# Nanobody substitutions against a bacterial SnoaL-like protein

The surface this nanobody covers on its target, a bacterial SnoaL-like domain-containing protein, includes an exposed loop, a stretch of helix, and neighboring strands and loops. Every structure and outcome here is computed, so statements about binding are predictions rather than measurements.

Target sequence: MTDTSPKAVVLRAMNLFDGSRAGTDRYLGMFAESAVWEFAPTAESPRWSRVEGKEAARALYYRVYDQRHGVSSTVHEVVAEGDSVVVAYTYSGTVSADVPGFPAGSRRNFECVNLYKVRDGLIVRCVQYTGSPVLAEPAEKGLP

Starting nanobody: EVQLVESGGGLVQAGGSLRLSCVASGIDIDGASMAWYRQPPGNERDWVATIRGGSTKYADSVKGRFTVSRDNAKNTLYLQMNSLEPEDTATYYCWDGFWDIWGQGTLVTVSS

Predicted structure:
Amino acid sequence: MTDTSPKAVVLRAMNLFDGSRAGTDRYLGMFAESAVWEFAPTAESPRWSRVEGKEAARALYYRVYDQRHGVSSTVHEVVAEGDSVVVAYTYSGTVSADVPGFPAGSRRNFECVNLYKVRDGLIVRCVQYTGSPVLAEPAEKGLP
Amino acid sequence: EVQLVESGGGLVQAGGSLRLSCVASGIDIDGASMAWYRQPPGNERDWVATIRGGSTKYADSVKGRFTVSRDNAKNTLYLQMNSLEPEDTATYYCWDGFWDIWGQGTLVTVSS
């Protein structure tokens, strides 16, 4: 029996996302056609950003993540109540081209919290809170 | 498509002025942290100016000569460049600080 609870839907969606275009399409397959994305203010964007509908979200995800590789997310906490699911996670990715403060090849960690709303087995709303990027410590070798 | 497109570059004599434009599509730049960078021939990309909300900051080398602004209705970022010097010769890039998106650049050449 496929678990269609909001928590299961969201965790399945998060496991699908890997920053590739194919992974983006699979991730968006967990969303309703009219789903809404909202991105909370940060130091780099001091206003809420809003994206409506899967077509607009696909264009944005493609543009942003085409400049990344090695994308992964590590889930730390999940809390669900009713149709709402909150996920705290670390997003990691390597930039493919220079970004200010982060030369090409830099691996960055973002500490994130997403609030999802799920209706009828599909995500209808995603609100993302994103911390400032920090350099990921490379897996060390060579050091005792 | 989501993109930033710079225009307005060209050849100008020292002491002259140019205005660069960066038109955003697929994202809303209202209030966002946007910046101009420049890459002189054979050199690294250097920060020029930032606008964040209504606040602006400038590199020391351009302060007083360059002004960054935005027109939210046109979803466009501007760089007004006055009193141009040969050292200002570079490809100028628009950058969105939230999405980490670059434009393709526009070349400015300042002749003596």

Numbering runs sequentially along each chain, without an antibody numbering scheme. Substitutions are always in the binder, and each step is compared with the working design, meaning the best one so far.

At the start, the binder's CDR1 and CDR2 meet the target loop from Ala43 to Arg47. CDR3 lies against the target's Phe39 and the helix carrying Leu60, Arg63 and Val64, and reaches Arg68 and Arg108. Framework residues also touch the helix and the target's Pro100.

## CDR1 and the surrounding contacts

Step 1 is G31K, and the model predicts weaker binding. The binder's Gly31, in CDR1, only grazes the target's Pro46 and Arg47, while lysine rests against Pro46. That added contact does not explain the loss. A positive charge near Arg47, or less backbone freedom, might be the cost in this setting.

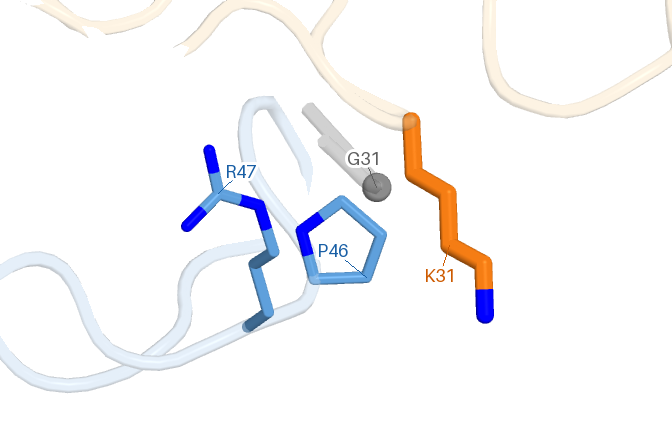
G31K beside target Pro46 and Arg47, with the old side chain in gray, the new one in orange and target residues in blue. Here and below, any dashes link polar atoms that lie close in one sampled model; the discussion ignores those that don't recur across predictions.

Step 2 combines G31Y, S33H and W99V, which the model suggests leave affinity far lower. No reliable pose emerges. In the working design, Gly31 hardly touches the target, Ser33 pairs backbone to backbone with the target's Glu44, and CDR3's Trp99 sits against target Phe39, Leu60 and Val64. Valine would cover much less of that hydrophobic patch, though the blame cannot be divided among the substitutions.

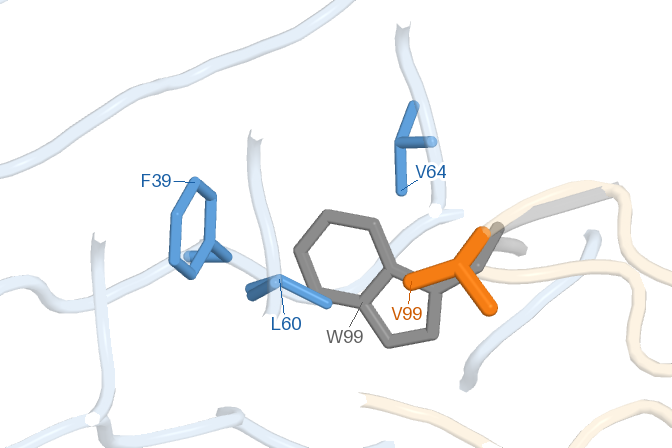
W99V with target Phe39, Leu60 and Val64, the variant laid onto the earlier design's pose.

Step 3, I27K, lowers predicted affinity relative to the working design. CDR1's Ile27 brushes the target's Leu60, whereas lysine hydrogen-bonds to target Ser45. The binder's Val2 also loses contact with Ala59 and Arg63 on the helix, although its Glu1 picks up Ala59. The new bond apparently does not make up for disturbed hydrophobic packing.

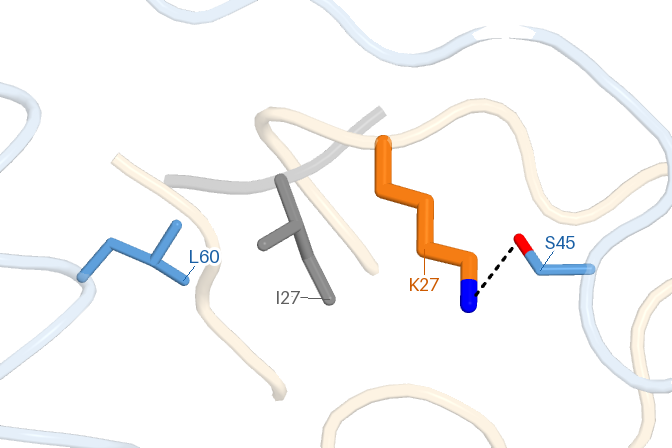
I27K with target Ser45 and Leu60.

In step 4, the binder carrying A32G, R52N and W95D shows a large predicted loss of affinity, with no dependable pose. Beforehand, Ala32 skims the target loop, CDR2's Arg52 bonds to the backbone of target Ala43 and leans on Pro46, and CDR3's Trp95 covers target Pro100. Asparagine has less reach than arginine, and aspartate puts a charge where a ring meets proline. Either could matter, as could the flexibility glycine adds.

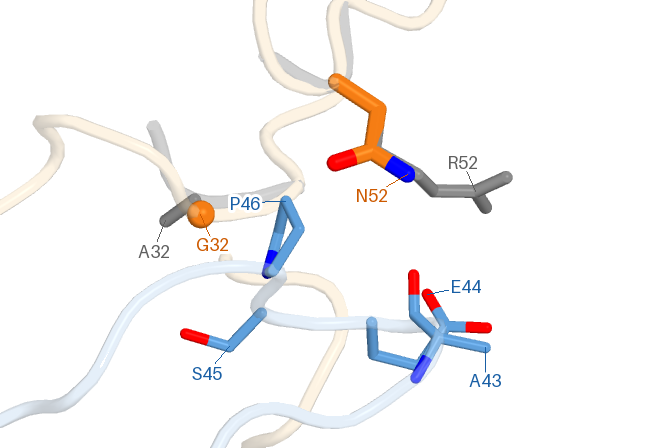
R52N and A32G with target Ala43 through Pro46, the variant laid onto the earlier design's pose.

## CDR3 between the loop and the helix

Step 5, with A32Y, G97K and D100W, is predicted to bind far more weakly, and the model cannot place it with confidence. The binder's Ala32 and Gly97 sit lightly beside target Glu44, where bulky replacements may not fit. Its Asp100 forms salt bridges with target Arg68 and Arg108, which tryptophan cannot supply. Crowding and lost charge pairing are both plausible causes.

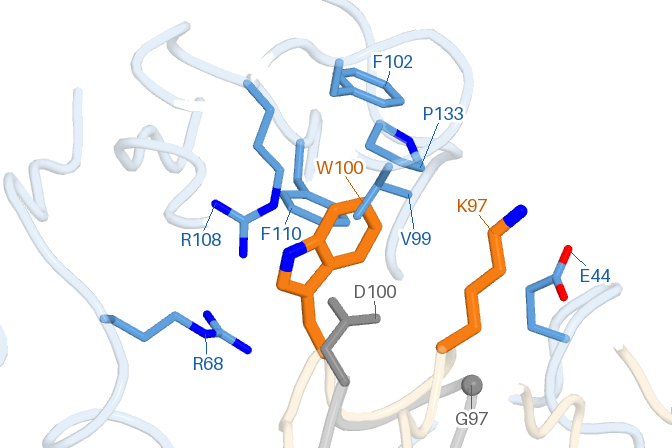
D100W and G97K with nearby target residues, including Glu44, Arg68, Val99 and Arg108.

For step 6, F98Q, the model predicts improved binding. CDR3's Phe98 lies against the target's Phe39, Thr42 and Ser45. Glutamine keeps contact with Ser45 and hydrogen-bonds to it, to Arg47 and to Ser49. An amide can both donate and accept hydrogen bonds, so it seems to suit this polar edge better than a phenyl ring does. F98Q enters the working design.

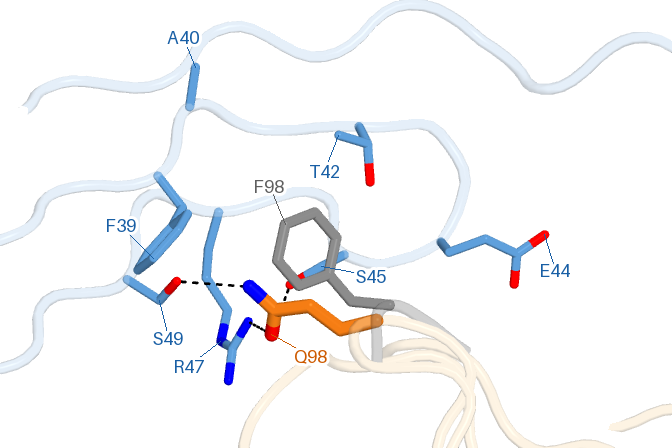
F98Q with target residues including Phe39, Thr42, Ser45, Arg47 and Ser49.

Step 7 is W99Y, and the model puts affinity far lower than before. Tyrosine keeps tryptophan's contacts with target Leu60 and Val64 and its backbone bond to Arg68, but loses Phe39. It hydrogen-bonds to target Ser49, while the binder's Gln98 stops doing so. In CDR1, Asp28 loses its backbone bond to target Arg47 as Asp30 settles against that residue. The likely lesson is that the larger indole spans the hydrophobic patch without competing for a neighbor's polar partner.

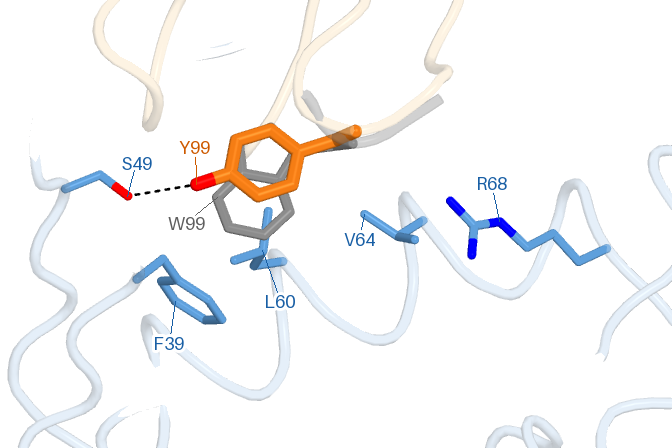
W99Y with target Phe39, Ser49, Leu60, Val64 and Arg68.

Step 8 brings G97H, Q98S and W99L, and predicted affinity falls far below the working design's. There is no trustworthy pose to inspect. Histidine adds bulk near target Glu44, serine is probably too short for Gln98's bonds to the target, and leucine offers less surface than Trp99. The result fits step 7 without isolating any cause.

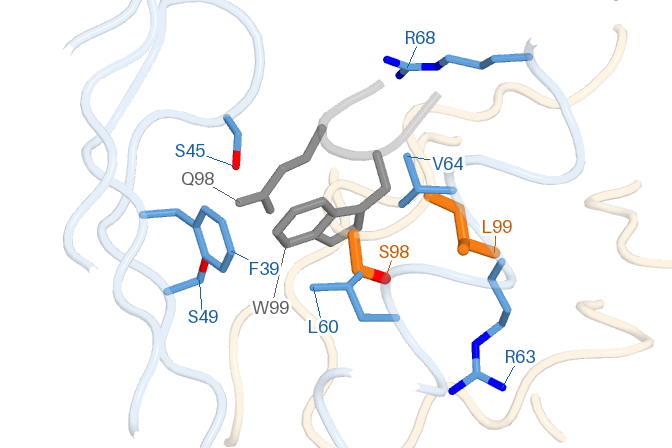
W99L and Q98S with target residues including Phe39, Ser45, Ser49, Leu60 and Val64.

## Both flanks of the site

With G31Y and S33N in step 9, the binder shows essentially no change in predicted affinity. Tyr31 lies against target Pro46 and Arg47, where glycine made only glancing contact with Pro46. Asn33 reproduces serine's packing and hydrogen bonds with target Glu44. Meanwhile, the binder's Asp28 and Asp30 lose their backbone bonds to Arg47, so gains and losses may cancel. Neither substitution is kept.

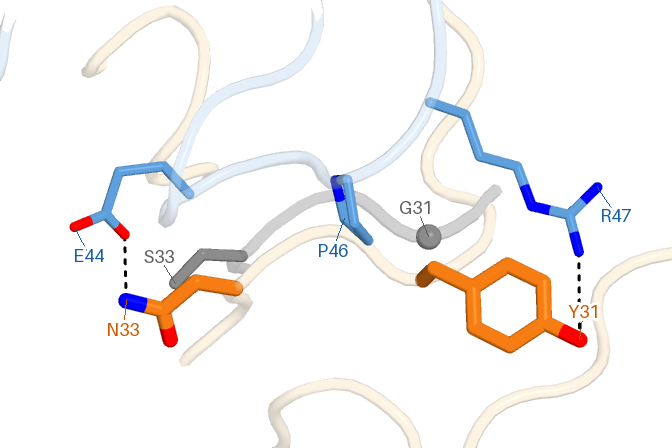
S33N and G31Y with target Glu44, Pro46 and Arg47.

Step 10's variant, carrying S33A, Q98W and W99F, has sharply reduced predicted binding and no convincing pose. Alanine removes the binder's hydroxyl beside target Glu44. Tryptophan replaces the amide that bonds to target Ser45, Arg47 and Ser49, and phenylalanine shrinks the ring over the hydrophobic patch. Staying aromatic at position 99 does not rescue this combination.

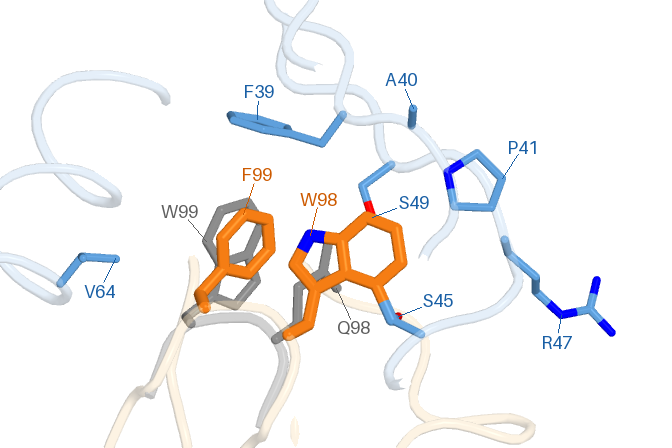
Q98W and W99F with target residues including Phe39, Ser45, Arg47, Ser49 and Val64.

Step 11 pairs Q98N with I101N, and the model predicts badly impaired binding. The pose is too uncertain to read. Asparagine keeps Gln98's amide but is one carbon shorter, which could put its partners out of reach. At position 101, it replaces an isoleucine resting on target Arg63 and Val64 with a polar group. Either or both could be responsible.

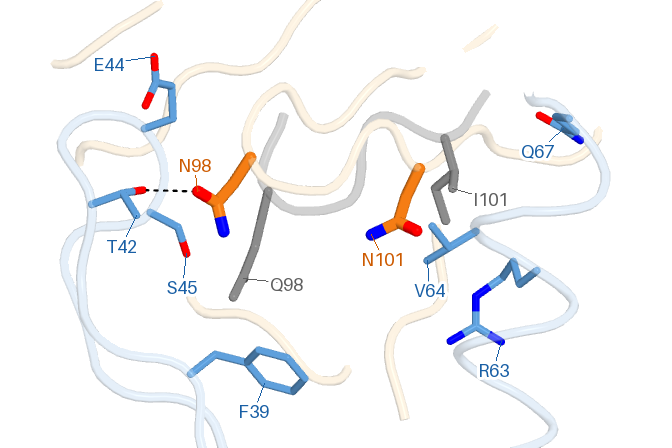
Q98N and I101N with target residues including Ser45, Arg63 and Val64.

In step 12, the model suggests that I27F, D30L and I101V leave affinity much lower, again without a credible pose. The binder's Ile27 is only just in reach of target Leu60, Asp30 bonds through its backbone to Arg47, and Ile101 lies on Arg63 and Val64. The substitutions add bulk, remove a negative charge near arginine and trim a helix contact, respectively. Their separate effects are unknown.

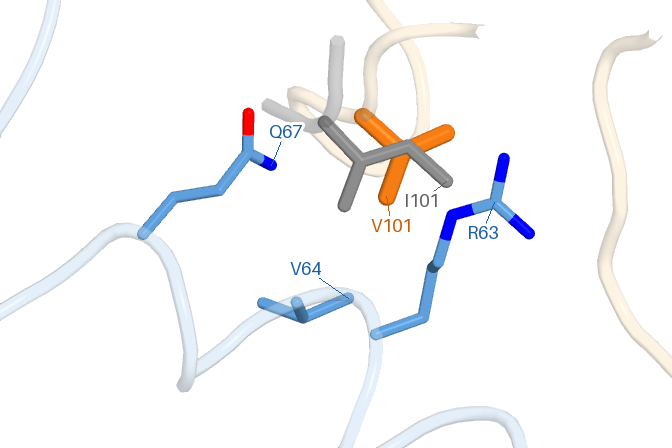
I101V with target Arg63, Val64 and Gln67.

## The Ala43 to Arg47 loop and the arginine pair

Step 13 combines D28S, A32S and S33N, and predicted affinity improves over the working design. Ser28 has no stable target contact, giving up aspartate's backbone bond to Arg47. Ser32 hydrogen-bonds to target Ser45, which alanine barely reached, and Asn33 preserves the contacts with Glu44. The small added hydroxyl is an appealing explanation, but it is not tested alone. All three substitutions carry forward.

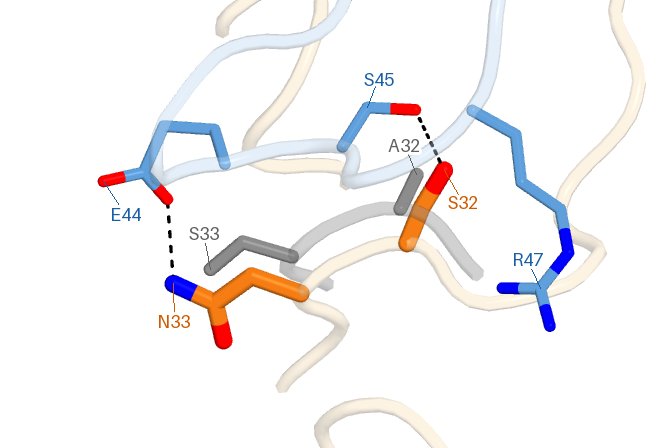
S33N and A32S with target Glu44, Ser45 and Arg47.

In step 14, the binder carrying R52S shows a loss of predicted affinity. Arg52 reaches from CDR2 to the backbone of target Ala43, while serine makes no lasting contact. Arginine's length and hydrogen-bond donors appear useful for holding this end of the loop, so Arg52 stays.

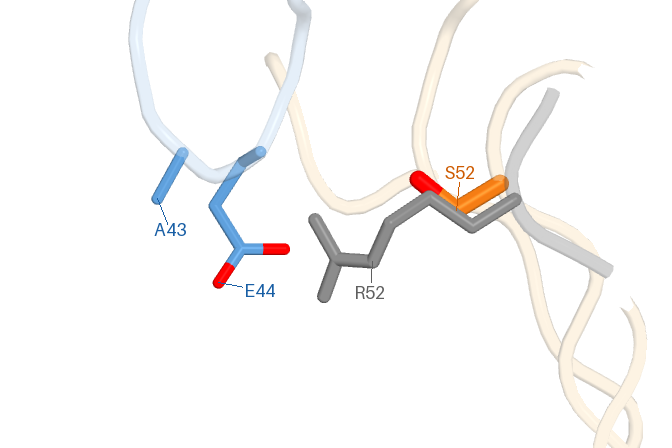
R52S with target Ala43 and Glu44.

Step 15's D100E variant is predicted to bind more tightly. Like aspartate, glutamate forms salt bridges with target Arg68 and Arg108 and rests on Val99. The binder's Trp95 now touches Val99 too. Since the partners of position 100 are unchanged, the extra carbon may simply let the charges meet more comfortably. D100E is kept.

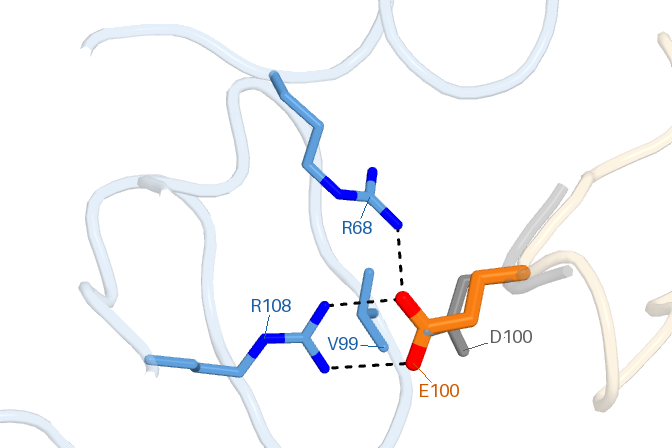
D100E with target Arg68, Val99 and Arg108.

For step 16, G31K with N33R, the model predicts improved binding. Arg33 retains the backbone pairing and packing with target Glu44 and adds a salt bridge to it, though asparagine's bond to the Ala43 backbone goes. Lys31 trades glycine's backbone bond to target Ser45 for contact with Pro46 and Arg47. The binder's Ser28 and Asp30 regain backbone bonds to Arg47 and Ser32 regains its bond to Ser45, while Trp95 leaves target Val99.

Both substitutions carry forward. G31K alone was unfavorable in step 1, which makes the salt bridge a tempting explanation. However, the surrounding residues have changed since then, and neither substitution can claim the gain.

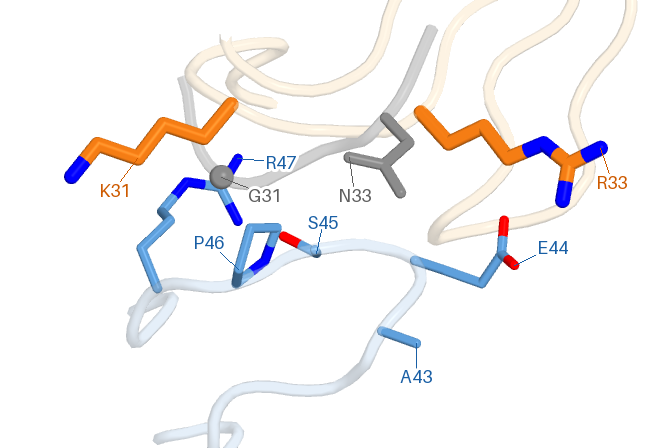
N33R and G31K with target Ala43 through Arg47.

Step 17 is S28A, and the model leaves affinity about where it was. Alanine makes the same backbone bond to target Arg47 as serine, suggesting that the hydroxyl is dispensable. The binder's Asp30 gains packing and a salt bridge with Arg47, with no clear predicted benefit. Ser28 stays.

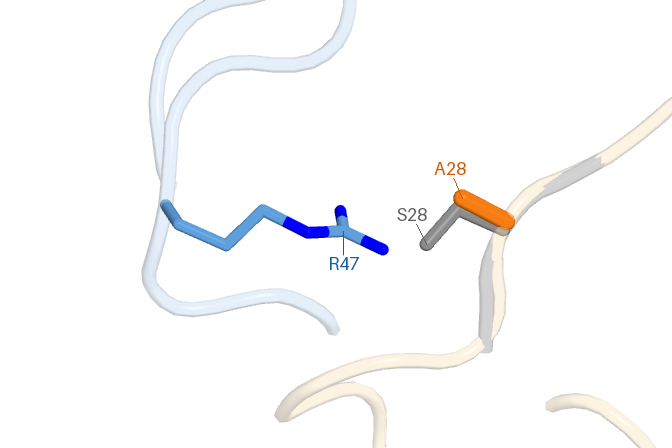
S28A with target Arg47.

## The whole interface

The best design overall comes from step 16 and carries D28S, G31K, A32S, S33R, F98Q and D100E relative to the start. Its predicted binding is far better than the starting nanobody's, and its interface is modelled with confidence.

Final nanobody: EVQLVESGGGLVQAGGSLRLSCVASGISIDKSRMAWYRQPPGNERDWVATIRGGSTKYADSVKGRFTVSRDNAKNTLYLQMNSLEPEDTATYYCWDGQWEIWGQGTLVTVSS

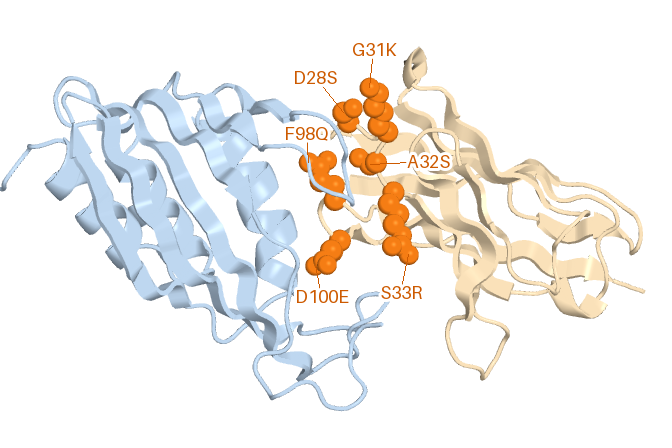
The final complex, with the target in pale blue, the binder in pale orange and side chains that differ from the start as orange spheres.

In CDR3, the predictions favor a distinct chemistry at each of three adjacent positions. These are glutamine at 98 for the target's Ser45, Arg47 and Ser49, tryptophan at 99 for its Phe39, Leu60 and Val64, and glutamate at 100 for its Arg68 and Arg108. Each is supported by a single-substitution comparison.

Along the target loop, they favor the long reach of binder Arg52 to Ala43. Arginine at 33 opposite Glu44, serine at 32 and lysine at 31 are supported only in combinations. Binder positions 28 and 30 hold target Arg47 through their backbones, and 28 accepts serine or alanine. The binder's Val2, Ile101 and Trp102 stay against the helix, and its Tyr37, Trp95 and Trp102 cover target Pro100, though none is tested alone.

The predictions argue against tyrosine at binder position 99, a return to phenylalanine at 98, lysine at 27 and a short side chain at 52. Every combination that replaces Trp99, enlarges Gly97 or alters Ile101 also fares poorly. The modelled preference is for keeping the hydrophobic center filled while matching the polar rim with side chains of suitable length and charge.